# Side-chain edits in a minibinder against a Bacteroidota DUF2141 protein

The target was a DUF2141 domain-containing protein from Bacteroidota, and the sequence used may represent a single domain of it. Its binding site spanned strands and loops in which many tyrosines lay among charged and hydrophobic residues.

Target sequence: MKIIHSLFLIIFLSVNGFAQKMIATPIGQPQIVYSENGIIVSSQLTECQNLDRDEKMTYNILTLTNNNNVPATLKMRQDSYYNDKCYTCENDEYTFTFNLGASESKQGSCYGDTNPALSVFHSMKDGYYKEVLTDLKMNIVRLN

Starting minibinder, 65 residues: MSKRARLEAFIERRRPRLERGARRLGMDPDLTADDILALDDEDLGKLLMEAGIPFDHFRREVERD

In silico complex, binder last:
């Protein structure tokens, strides 16, 4: 019995040999930040720890949901304000197109590895970059 | 595409904003890839802030991959 338990622990430890490059830790609860015409965007404040760089960046990870029973093609404009100054207002790079099936959701990720347009930088904890996201304004137009 | 080529593209796409940021910091506005690569993280962050560029856009476009 004791030998079997020890072997079981050794097996579990060997399975955990893969290094995790990114640790994502939710902060608080998701908030609805857009809800019109069955299109919903929620925001989850998330601490993202990059293990390769020993740095922590906080993101607003967006979840975009088409809560309609038909497909939607969406044009989303994001105006991101840091310390009350819009960094993106005059920049076409922050207008995005999404295609969502009925009831489909898309979600961002730490550092924008998945759906980078849904991965909004918030702040750097205890770091040299002092600007903090103070507002995110979204305009969404349905194209179909 | 190499990191240098991505950095050169990043600079040229954003040149007016980077030149504005450099001027606000008292830097030479004729920025090259070598000038950016010589900055430590703090000075790079200051330049990007004064240029109105969210910091993680540099991480995504230049230091990704």
């Amino acid at each position: 019995m004791k030998i079997i338990h020890s072997l079981f622990l050794i097996i579990f430890l060997s399975v955990n040999g893969f290094a995790q490059k990114m640790i994502a830790t939710p902060i608080g609860q998701p908030q609805i930040v857009y809800s019109e015409n069955g299109i919903i965007v929620s925001s989850q404040l998330t601490e993202c720890q990059n293990l390769d760089r020993d740095e922590k960046m906080t993101y607003n990870i967006l979840t975009l949901t088409n809560n309609n029973n038909v497909p939607a093609t969406l044009k989303m404009r994001q105006d991101s304000y840091y310390n009350d100054k819009c960094y993106t207002c005059e920049n076409d790079e922050y207008t995005f197109t999404f295609n969502l099936g009925a009831s489909e959701s898309k979600q961002g990720s730490c550092y924008g590895d998945t759906n980078p347009a849904l991965s909004v930088f918030h702040s750097m904890k205890d770091g040299y970059y002092k600007e903090v996201l103070t507002d995110l304004k979204m305009n969404i137009v349905r194209l179909n | 595409m190499s990191k240098r080529a991505r950095l050169e593209a990043f600079i040229e796409r954003r040149r007016p904003r980077l030149e504005r940021g450099a001027r606000r910091l008292g830097m030479d506005p004729d920025l090259t890839a070598d000038d950016i690569l010589a900055l430590d993280d703090e000075d790079l962050g200051k330049l990007l802030m004064e240029a109105g560029i969210p910091f993680d856009h540099f991480r995504r476009e230049v230091e990704r991959d």

All structures and effects on binding described here came from computational prediction, and none was measured in a laboratory.

The starting binder met the target mainly through helices 3 and 4 and the loop between them, with further contacts from helix 1 and the C-terminal tail. Each trial made one edit to the best design so far, termed the reference.

## Trial 1: Asp56Pro

The sequence containing Asp56Pro was predicted to bind the target with essentially unchanged tightness. In helix 4, Asp56 had hydrogen-bonded to target Tyr59 and rested against that ring and Phe121. Proline gave up Tyr59 but lay against target Met57 and Phe121, so nonpolar contact may have offset the lost bond. The starting design remained the reference.

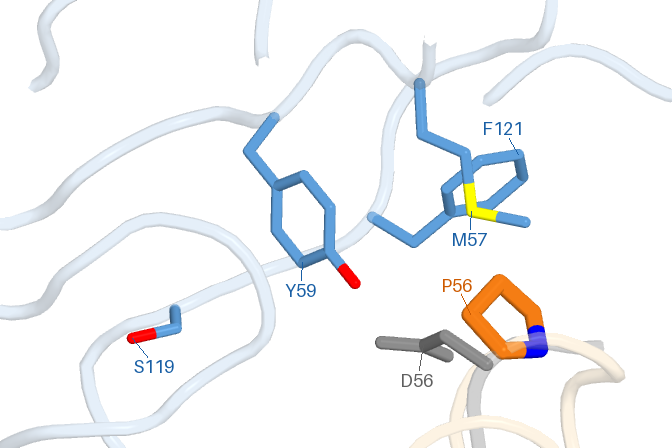
Asp56Pro near target Met57, Tyr59, Ser119 and Phe121, with the old side chain gray, the new one orange and target residues blue. Throughout, dashed lines are the polar contacts of just the one model drawn; some don't hold up in repeat predictions, and the text doesn't count them.

## Trial 2: Glu63Lys

Glu63Lys rendered the binder neither more nor less potent in predicted binding. Glu63, in the tail, had formed a salt bridge with target Arg53, which lysine only grazed. Tolerance of a charge reversal suggested that this bridge contributed little. The edit was not kept.

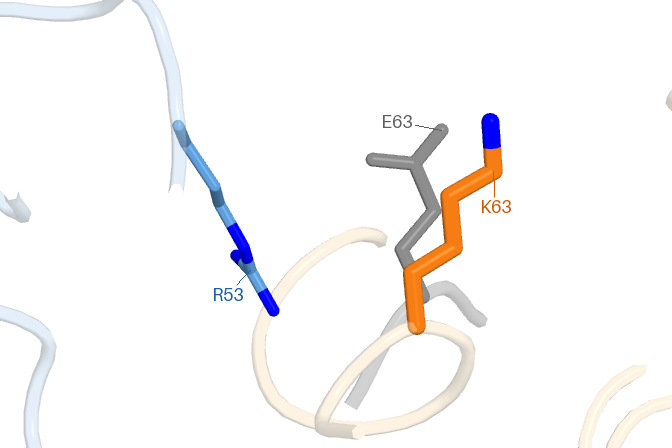
Glu63Lys beside target Arg53.

## Trial 3: Gly52Glu

The modelled interaction with the target benefited from Gly52Glu. Glycine, in the loop between helices 3 and 4, had scarcely reached target Tyr87. Glutamate settled against target Lys85 and Tyr87 and formed a salt bridge with the lysine. The gain probably came from supplying both contact surface and a complementary charge where there had been no side chain. This variant became the reference.

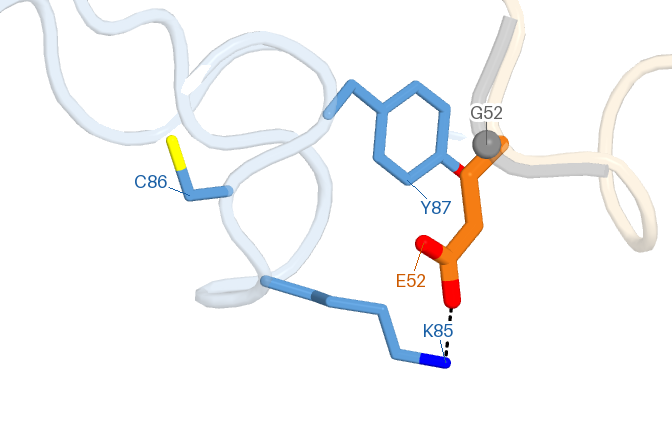
Gly52Glu with target Lys85, Cys86 and Tyr87.

## Trial 4: Leu39Met

Leu39Met appeared inconsequential for predicted binding. Neither side chain at this loop position made a persistent contact with the target, consistent with a conservative hydrophobic exchange away from the interface. Leucine was retained.

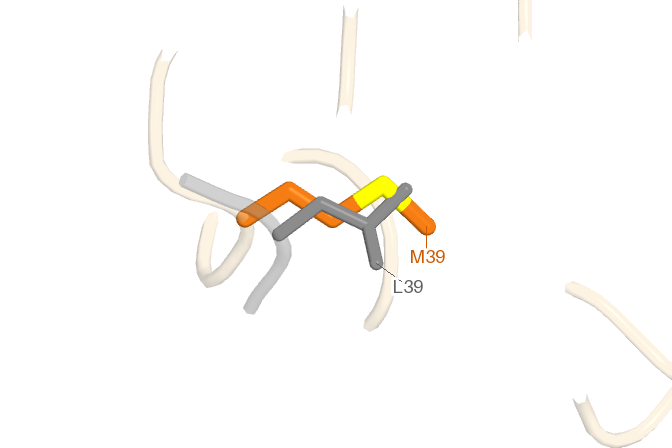
Leu39Met, with no target residue near enough to be drawn.

## Trial 5: Arg17Ile

In terms of computed binding, Arg17Ile was neither a gain nor a loss relative to the reference. Arg17, in helix 1, had donated a hydrogen bond to the backbone of target Tyr87, whereas isoleucine found no lasting partner. The bond from binder Arg59 to target Tyr128 also disappeared. Neither bond seemed essential in this design, and the reference stood.

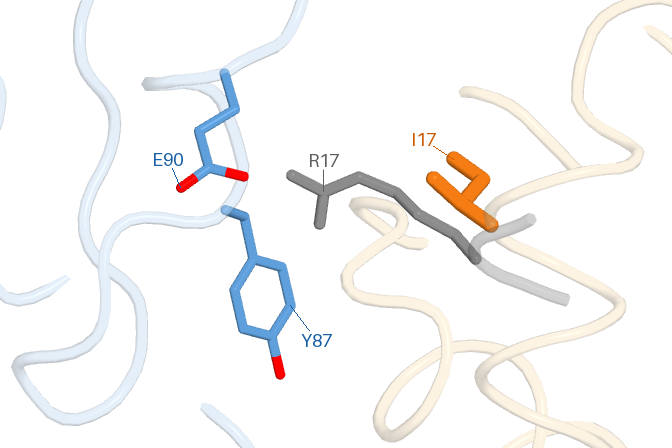
Arg17Ile near target Tyr87 and Glu90.

## Trial 6: Met49Glu

There was reason to expect that Met49Glu made binding stronger. In helix 3, methionine had lain along target Tyr129, Lys130 and Glu131, with a backbone hydrogen bond to target Tyr87. Glutamate lacked that bond here but preserved the packing and accepted a hydrogen bond from the Lys130 backbone. This new bond apparently outweighed the nearby negative charge of Glu131. The edit joined Gly52Glu in the reference.

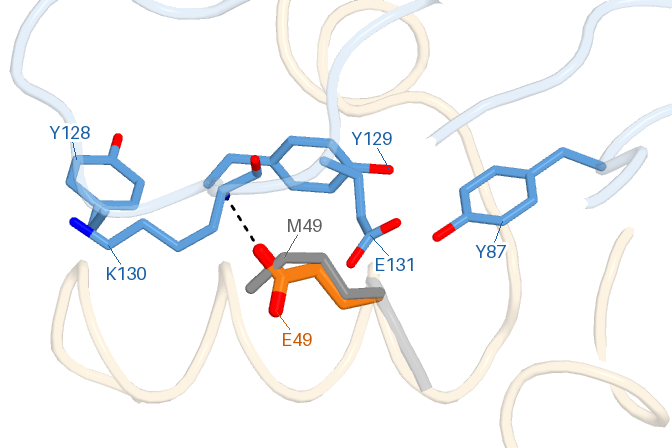
Met49Glu with target Tyr87 and Tyr128 through Glu131.

## Trial 7: Pro54Trp

The sequence containing Pro54Trp was predicted to bind far more loosely. Pro54, in the loop before helix 4, had nestled against target Tyr82 and Tyr87. The variant could not be placed reliably on the target, leaving its contacts unknown. Tryptophan may have been too bulky, or the loop may have needed the rigidity of proline. The edit was discarded.

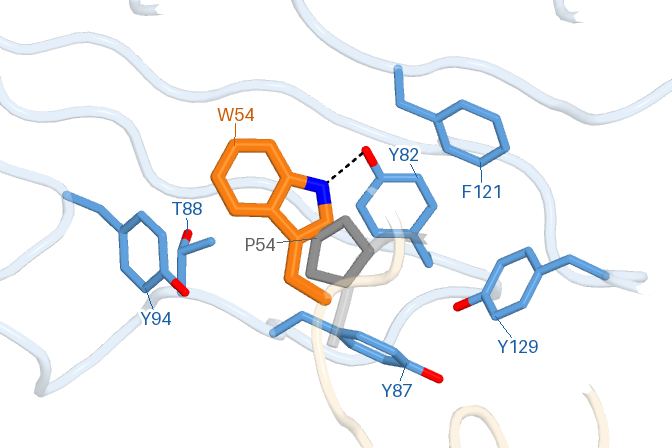
Pro54Trp among target Tyr82, Tyr87, Tyr94, Phe121 and Tyr129.

## Trial 8: Phe55Tyr

Phe55Tyr left the binder's predicted potency about the same. Both rings, projecting from helix 4, sat among target Met57, Phe121, Met124, Tyr128 and Tyr129. Tyrosine added a hydrogen bond to Tyr128, but binder Arg59 lost its own bond to that residue, and binder Arg59 and Arg60 each lost some packing. These changes may have cancelled out. Phenylalanine was retained.

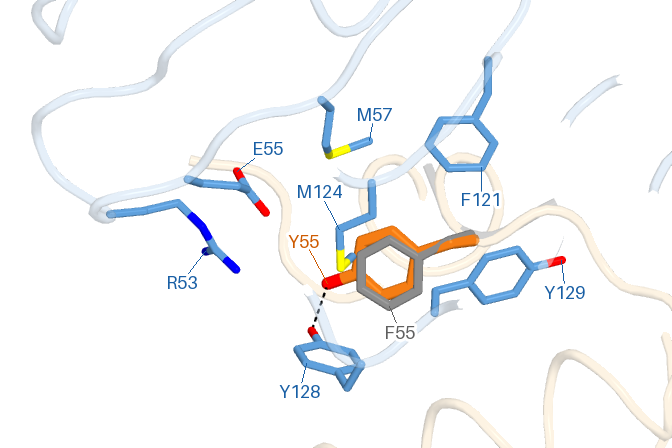
Phe55Tyr among target Met57, Phe121, Met124, Tyr128 and Tyr129.

## Trial 9: Arg60Ile

The computed interaction between the target and the Arg60Ile variant suffered greatly. From helix 4, arginine had contacted target Tyr111 and Pro116 and hydrogen-bonded to the target backbone at Pro116 and Ser119. Isoleucine kept only Tyr111, and the backbone bond from binder Glu63 to target Arg53 was also lost. A short, branched hydrocarbon presumably lacked the reach and polarity this region required. Arginine stayed.

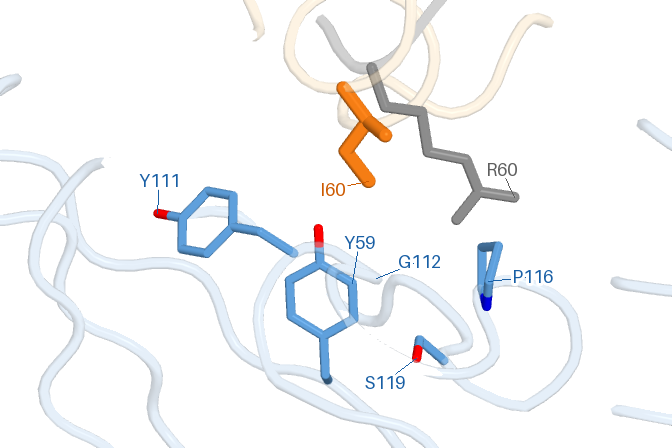
Arg60Ile with target Tyr59, Tyr111, Gly112, Pro116 and Ser119.

## Trial 10: His57Glu

His57Glu appeared highly beneficial to predicted binding. In helix 4, histidine and glutamate both leaned on target Tyr94 and hydrogen-bonded to it, but a carboxylate may have been the better acceptor for the tyrosine hydroxyl. Binder Arg17 also gained a hydrogen bond to Tyr94. Meanwhile, binder Asp56 lost its bond to target Tyr59, and binder Arg60 lost contact with target Tyr111 and its bond to Pro116, so the contacts did not fully explain the size of the gain. The edit was carried forward into the reference.

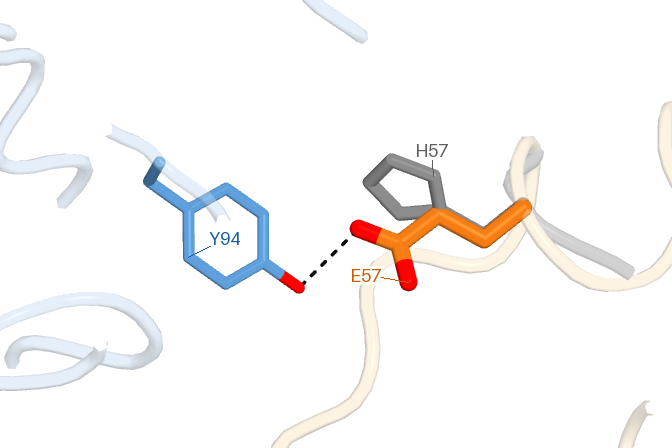
His57Glu beside target Tyr94.

## Trial 11: Glu49His

In terms of predicted binding, Glu49His was a large step backward from the reference. By this stage, Glu49 in helix 3 hydrogen-bonded to the target backbone at both Lys130 and Glu131. Histidine bonded to target Tyr87 and Glu131 but surrendered those backbone bonds and the packing against Tyr129 and Lys130. Binder Leu48 also parted from target Tyr129. The carboxylate's fit to this loop seemed to matter more than hydrogen bonding in general, and the edit was dropped.

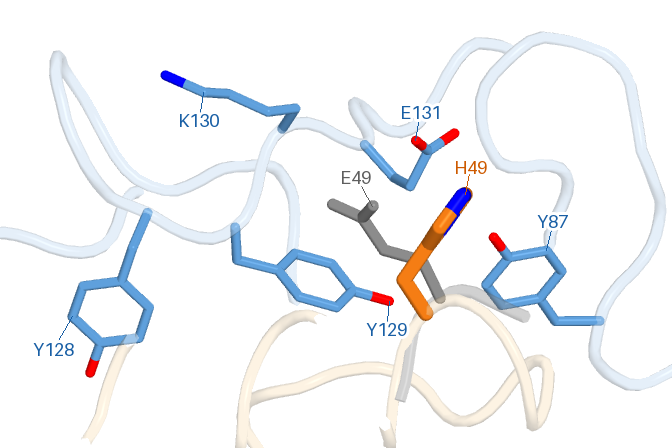
Glu49His with target Tyr87 and Tyr128 through Glu131.

## Trial 12: Glu49Trp

There was reason to expect that Glu49Trp made binding much weaker. Of the target residues that glutamate had engaged, tryptophan retained only Glu131, and the binder shifted on the target, losing polar contacts made by its Arg17 and Glu63. An indole cannot replace a carboxylate as an acceptor for backbone amides, and its bulk may have forced the displacement. The reference was unchanged.

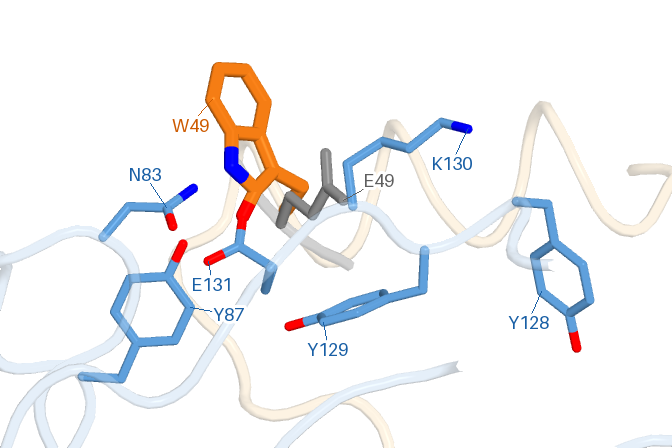
Glu49Trp with target Asn83, Tyr87 and Tyr128 through Glu131.

## Trial 13: Asp41Val

The sequence containing Asp41Val bound more loosely in the prediction. Both residues, in helix 3, touched target Tyr128, so the local contacts did not explain the decline. Elsewhere, binder Arg17 lost its links to target Glu93 and Tyr94, while binder Asp56 regained its bond to target Tyr59. Aspartate, which was retained, may have suited the start of a helix better than β-branched valine.

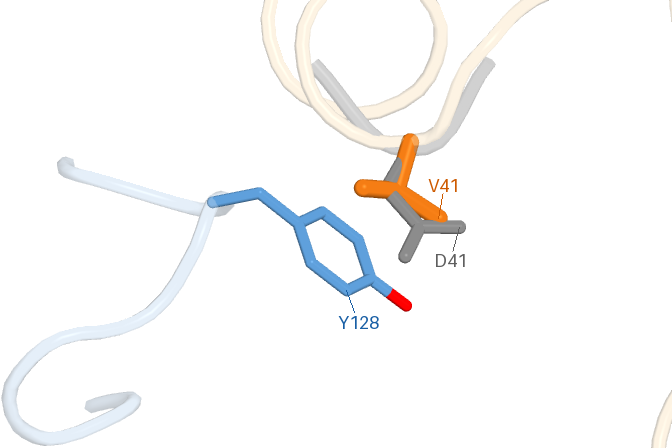
Asp41Val beside target Tyr128.

## Trial 14: Arg59Thr

Arg59Thr rendered the binder less potent in modelled binding. Despite lying against the like-charged target Arg53, this helix 4 arginine had formed a salt bridge with target Glu55, hydrogen-bonded to Tyr128 and rested on Tyr111. Threonine merely brushed target Met57 and Tyr111, and binder Arg17 again lost its partners. Both length and positive charge probably helped here. The edit was set aside.

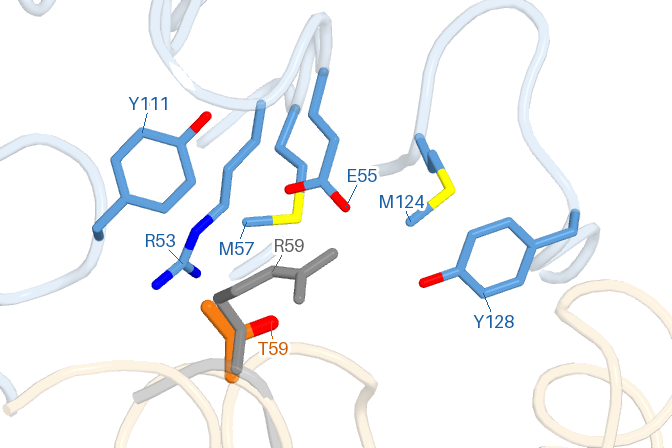
Arg59Thr among target Arg53, Glu55, Met57, Tyr111 and Tyr128.

## Trial 15: Arg17Met

The predicted interaction between the target and the Arg17Met variant suffered. Arg17 now reached from helix 1 to form a salt bridge with target Glu93 and a hydrogen bond with Tyr94. Methionine made neither and only skimmed target Tyr87, while binder Glu57 lost its packing against target Tyr94. Since isoleucine had been tolerated earlier, the arginine seemed to have become useful as the interface changed, perhaps with the arrival of Glu57. It was retained.

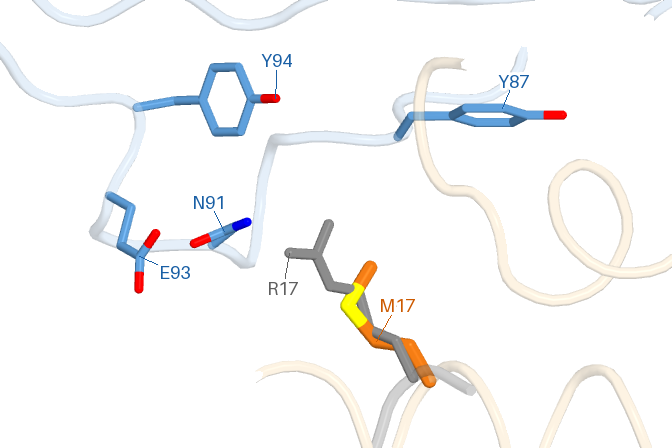
Arg17Met with target Tyr87, Asn91, Glu93 and Tyr94.

## Trial 16: Glu57Tyr

Glu57Tyr appeared severely detrimental to computed binding. Glutamate had held target Tyr94 from helix 4, whereas tyrosine instead lay against target Glu93 and hydrogen-bonded to it. Binder Arg17 lost its links to both. Histidine and glutamate had each engaged Tyr94, suggesting that the longer aromatic side chain fitted this spot poorly. The edit was rejected.

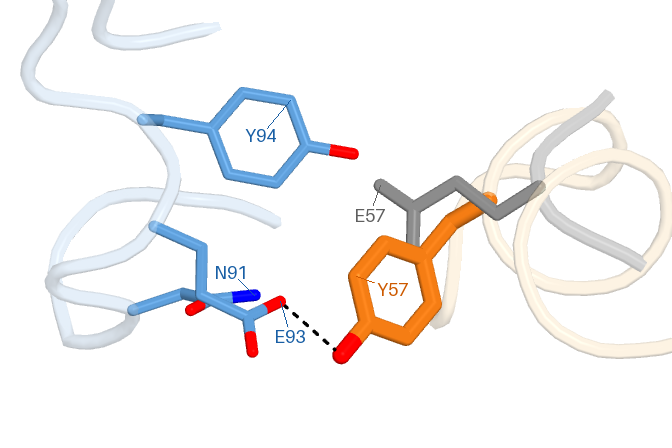
Glu57Tyr with target Asn91, Glu93 and Tyr94.

## Trial 17: Ile53Asn

For predicted binding, Ile53Asn was a major step back from the reference. Ile53, in the loop between helices 3 and 4, had hydrogen-bonded through its backbone to target Tyr129. No dependable arrangement of the complex emerged with asparagine. Because asparagine offers the same backbone groups, the hydrophobic side chain may have served to hold the binder's loop in shape. Isoleucine stayed.

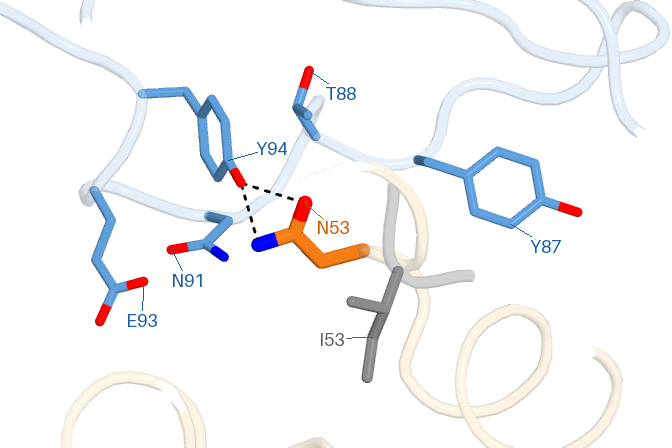
Ile53Asn near target Tyr87, Thr88, Asn91, Glu93 and Tyr94.

## Trial 18: Asp41Ile

Asp41Ile was expected to make binding weaker. Isoleucine preserved the contact between helix 3 and target Tyr128, and binder Glu42 joined it. As with valine, binder Arg17 lost its partners and binder Arg59 drew away from target Arg53. The cause remained uncertain, although both edits had replaced a negative charge with a β-branched hydrocarbon. The reference stood.

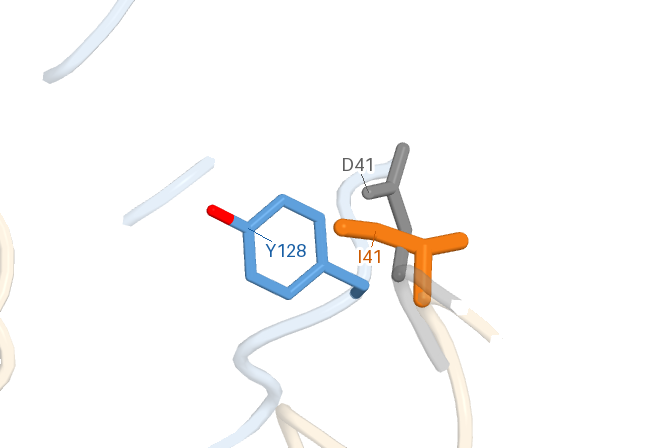
Asp41Ile beside target Tyr128.

## Trial 19: Glu63Gln

The sequence containing Glu63Gln was predicted to bind about as tightly as the reference. Glutamine kept the tail's backbone hydrogen bond to target Arg53 but lost the salt bridge, which binder Asp65 took over, possibly in compensation. Binder Arg17 lost its links to target Glu93 and Tyr94 here too, so that loss alone was unlikely to explain the declines in other trials. The edit was not adopted.

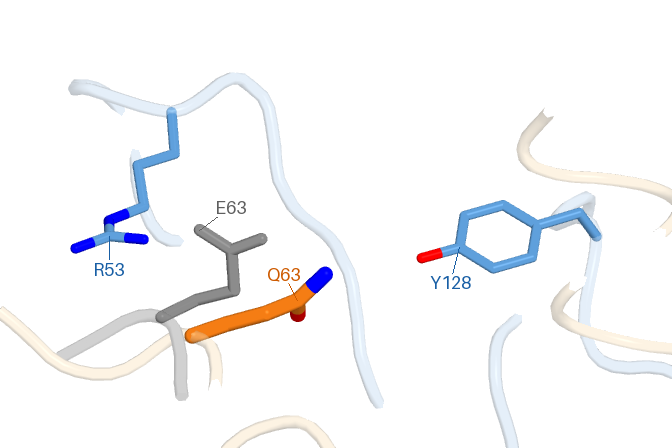
Glu63Gln with target Arg53 and Tyr128.

## The design combining Met49Glu, Gly52Glu and His57Glu

The best design was the reference established in trial 10. Its predicted binding was far better than that of the starting design, and its interface was modelled with confidence.

Final sequence: MSKRARLEAFIERRRPRLERGARRLGMDPDLTADDILALDDEDLGKLLEEAEIPFDEFRREVERD

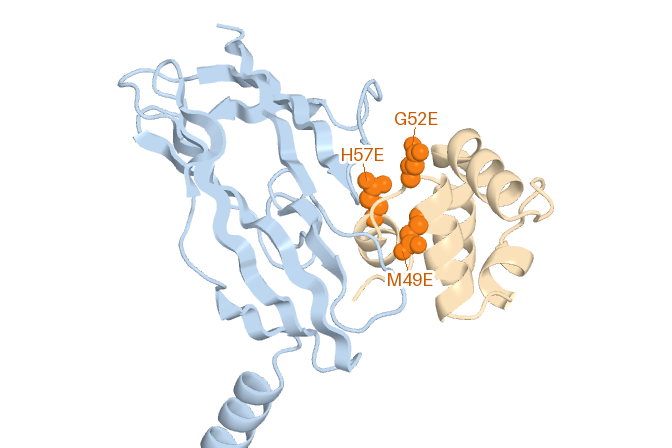
The final complex, with the target pale blue, the binder pale orange and the side chains from Met49Glu, Gly52Glu and His57Glu as orange spheres.

## What the target wanted from a binder

The predictions favored glutamate at three binder positions: 49 against the target backbone at Lys130 and Glu131, 52 beside target Lys85, and 57 at target Tyr94. Between them, they favored hydrophobic Ile53 and compact Pro54 in the binder's loop. Position 55 occupied the target's patch of methionines and aromatic rings, where phenylalanine and tyrosine served about equally.

Long, positive side chains were preferred at binder position 59, facing target Glu55, and at 60, reaching toward target Pro116. With the glutamates in place, arginine was also preferred at 17, near target Glu93 and Tyr94. Binder positions 39, 56 and 63 tolerated the edits tried.

The predictions argued against histidine or tryptophan at binder position 49, large aromatics at 54 or 57, polar asparagine at 53, shorter uncharged residues at 59 or 60, and β-branched hydrophobic residues in place of Asp41.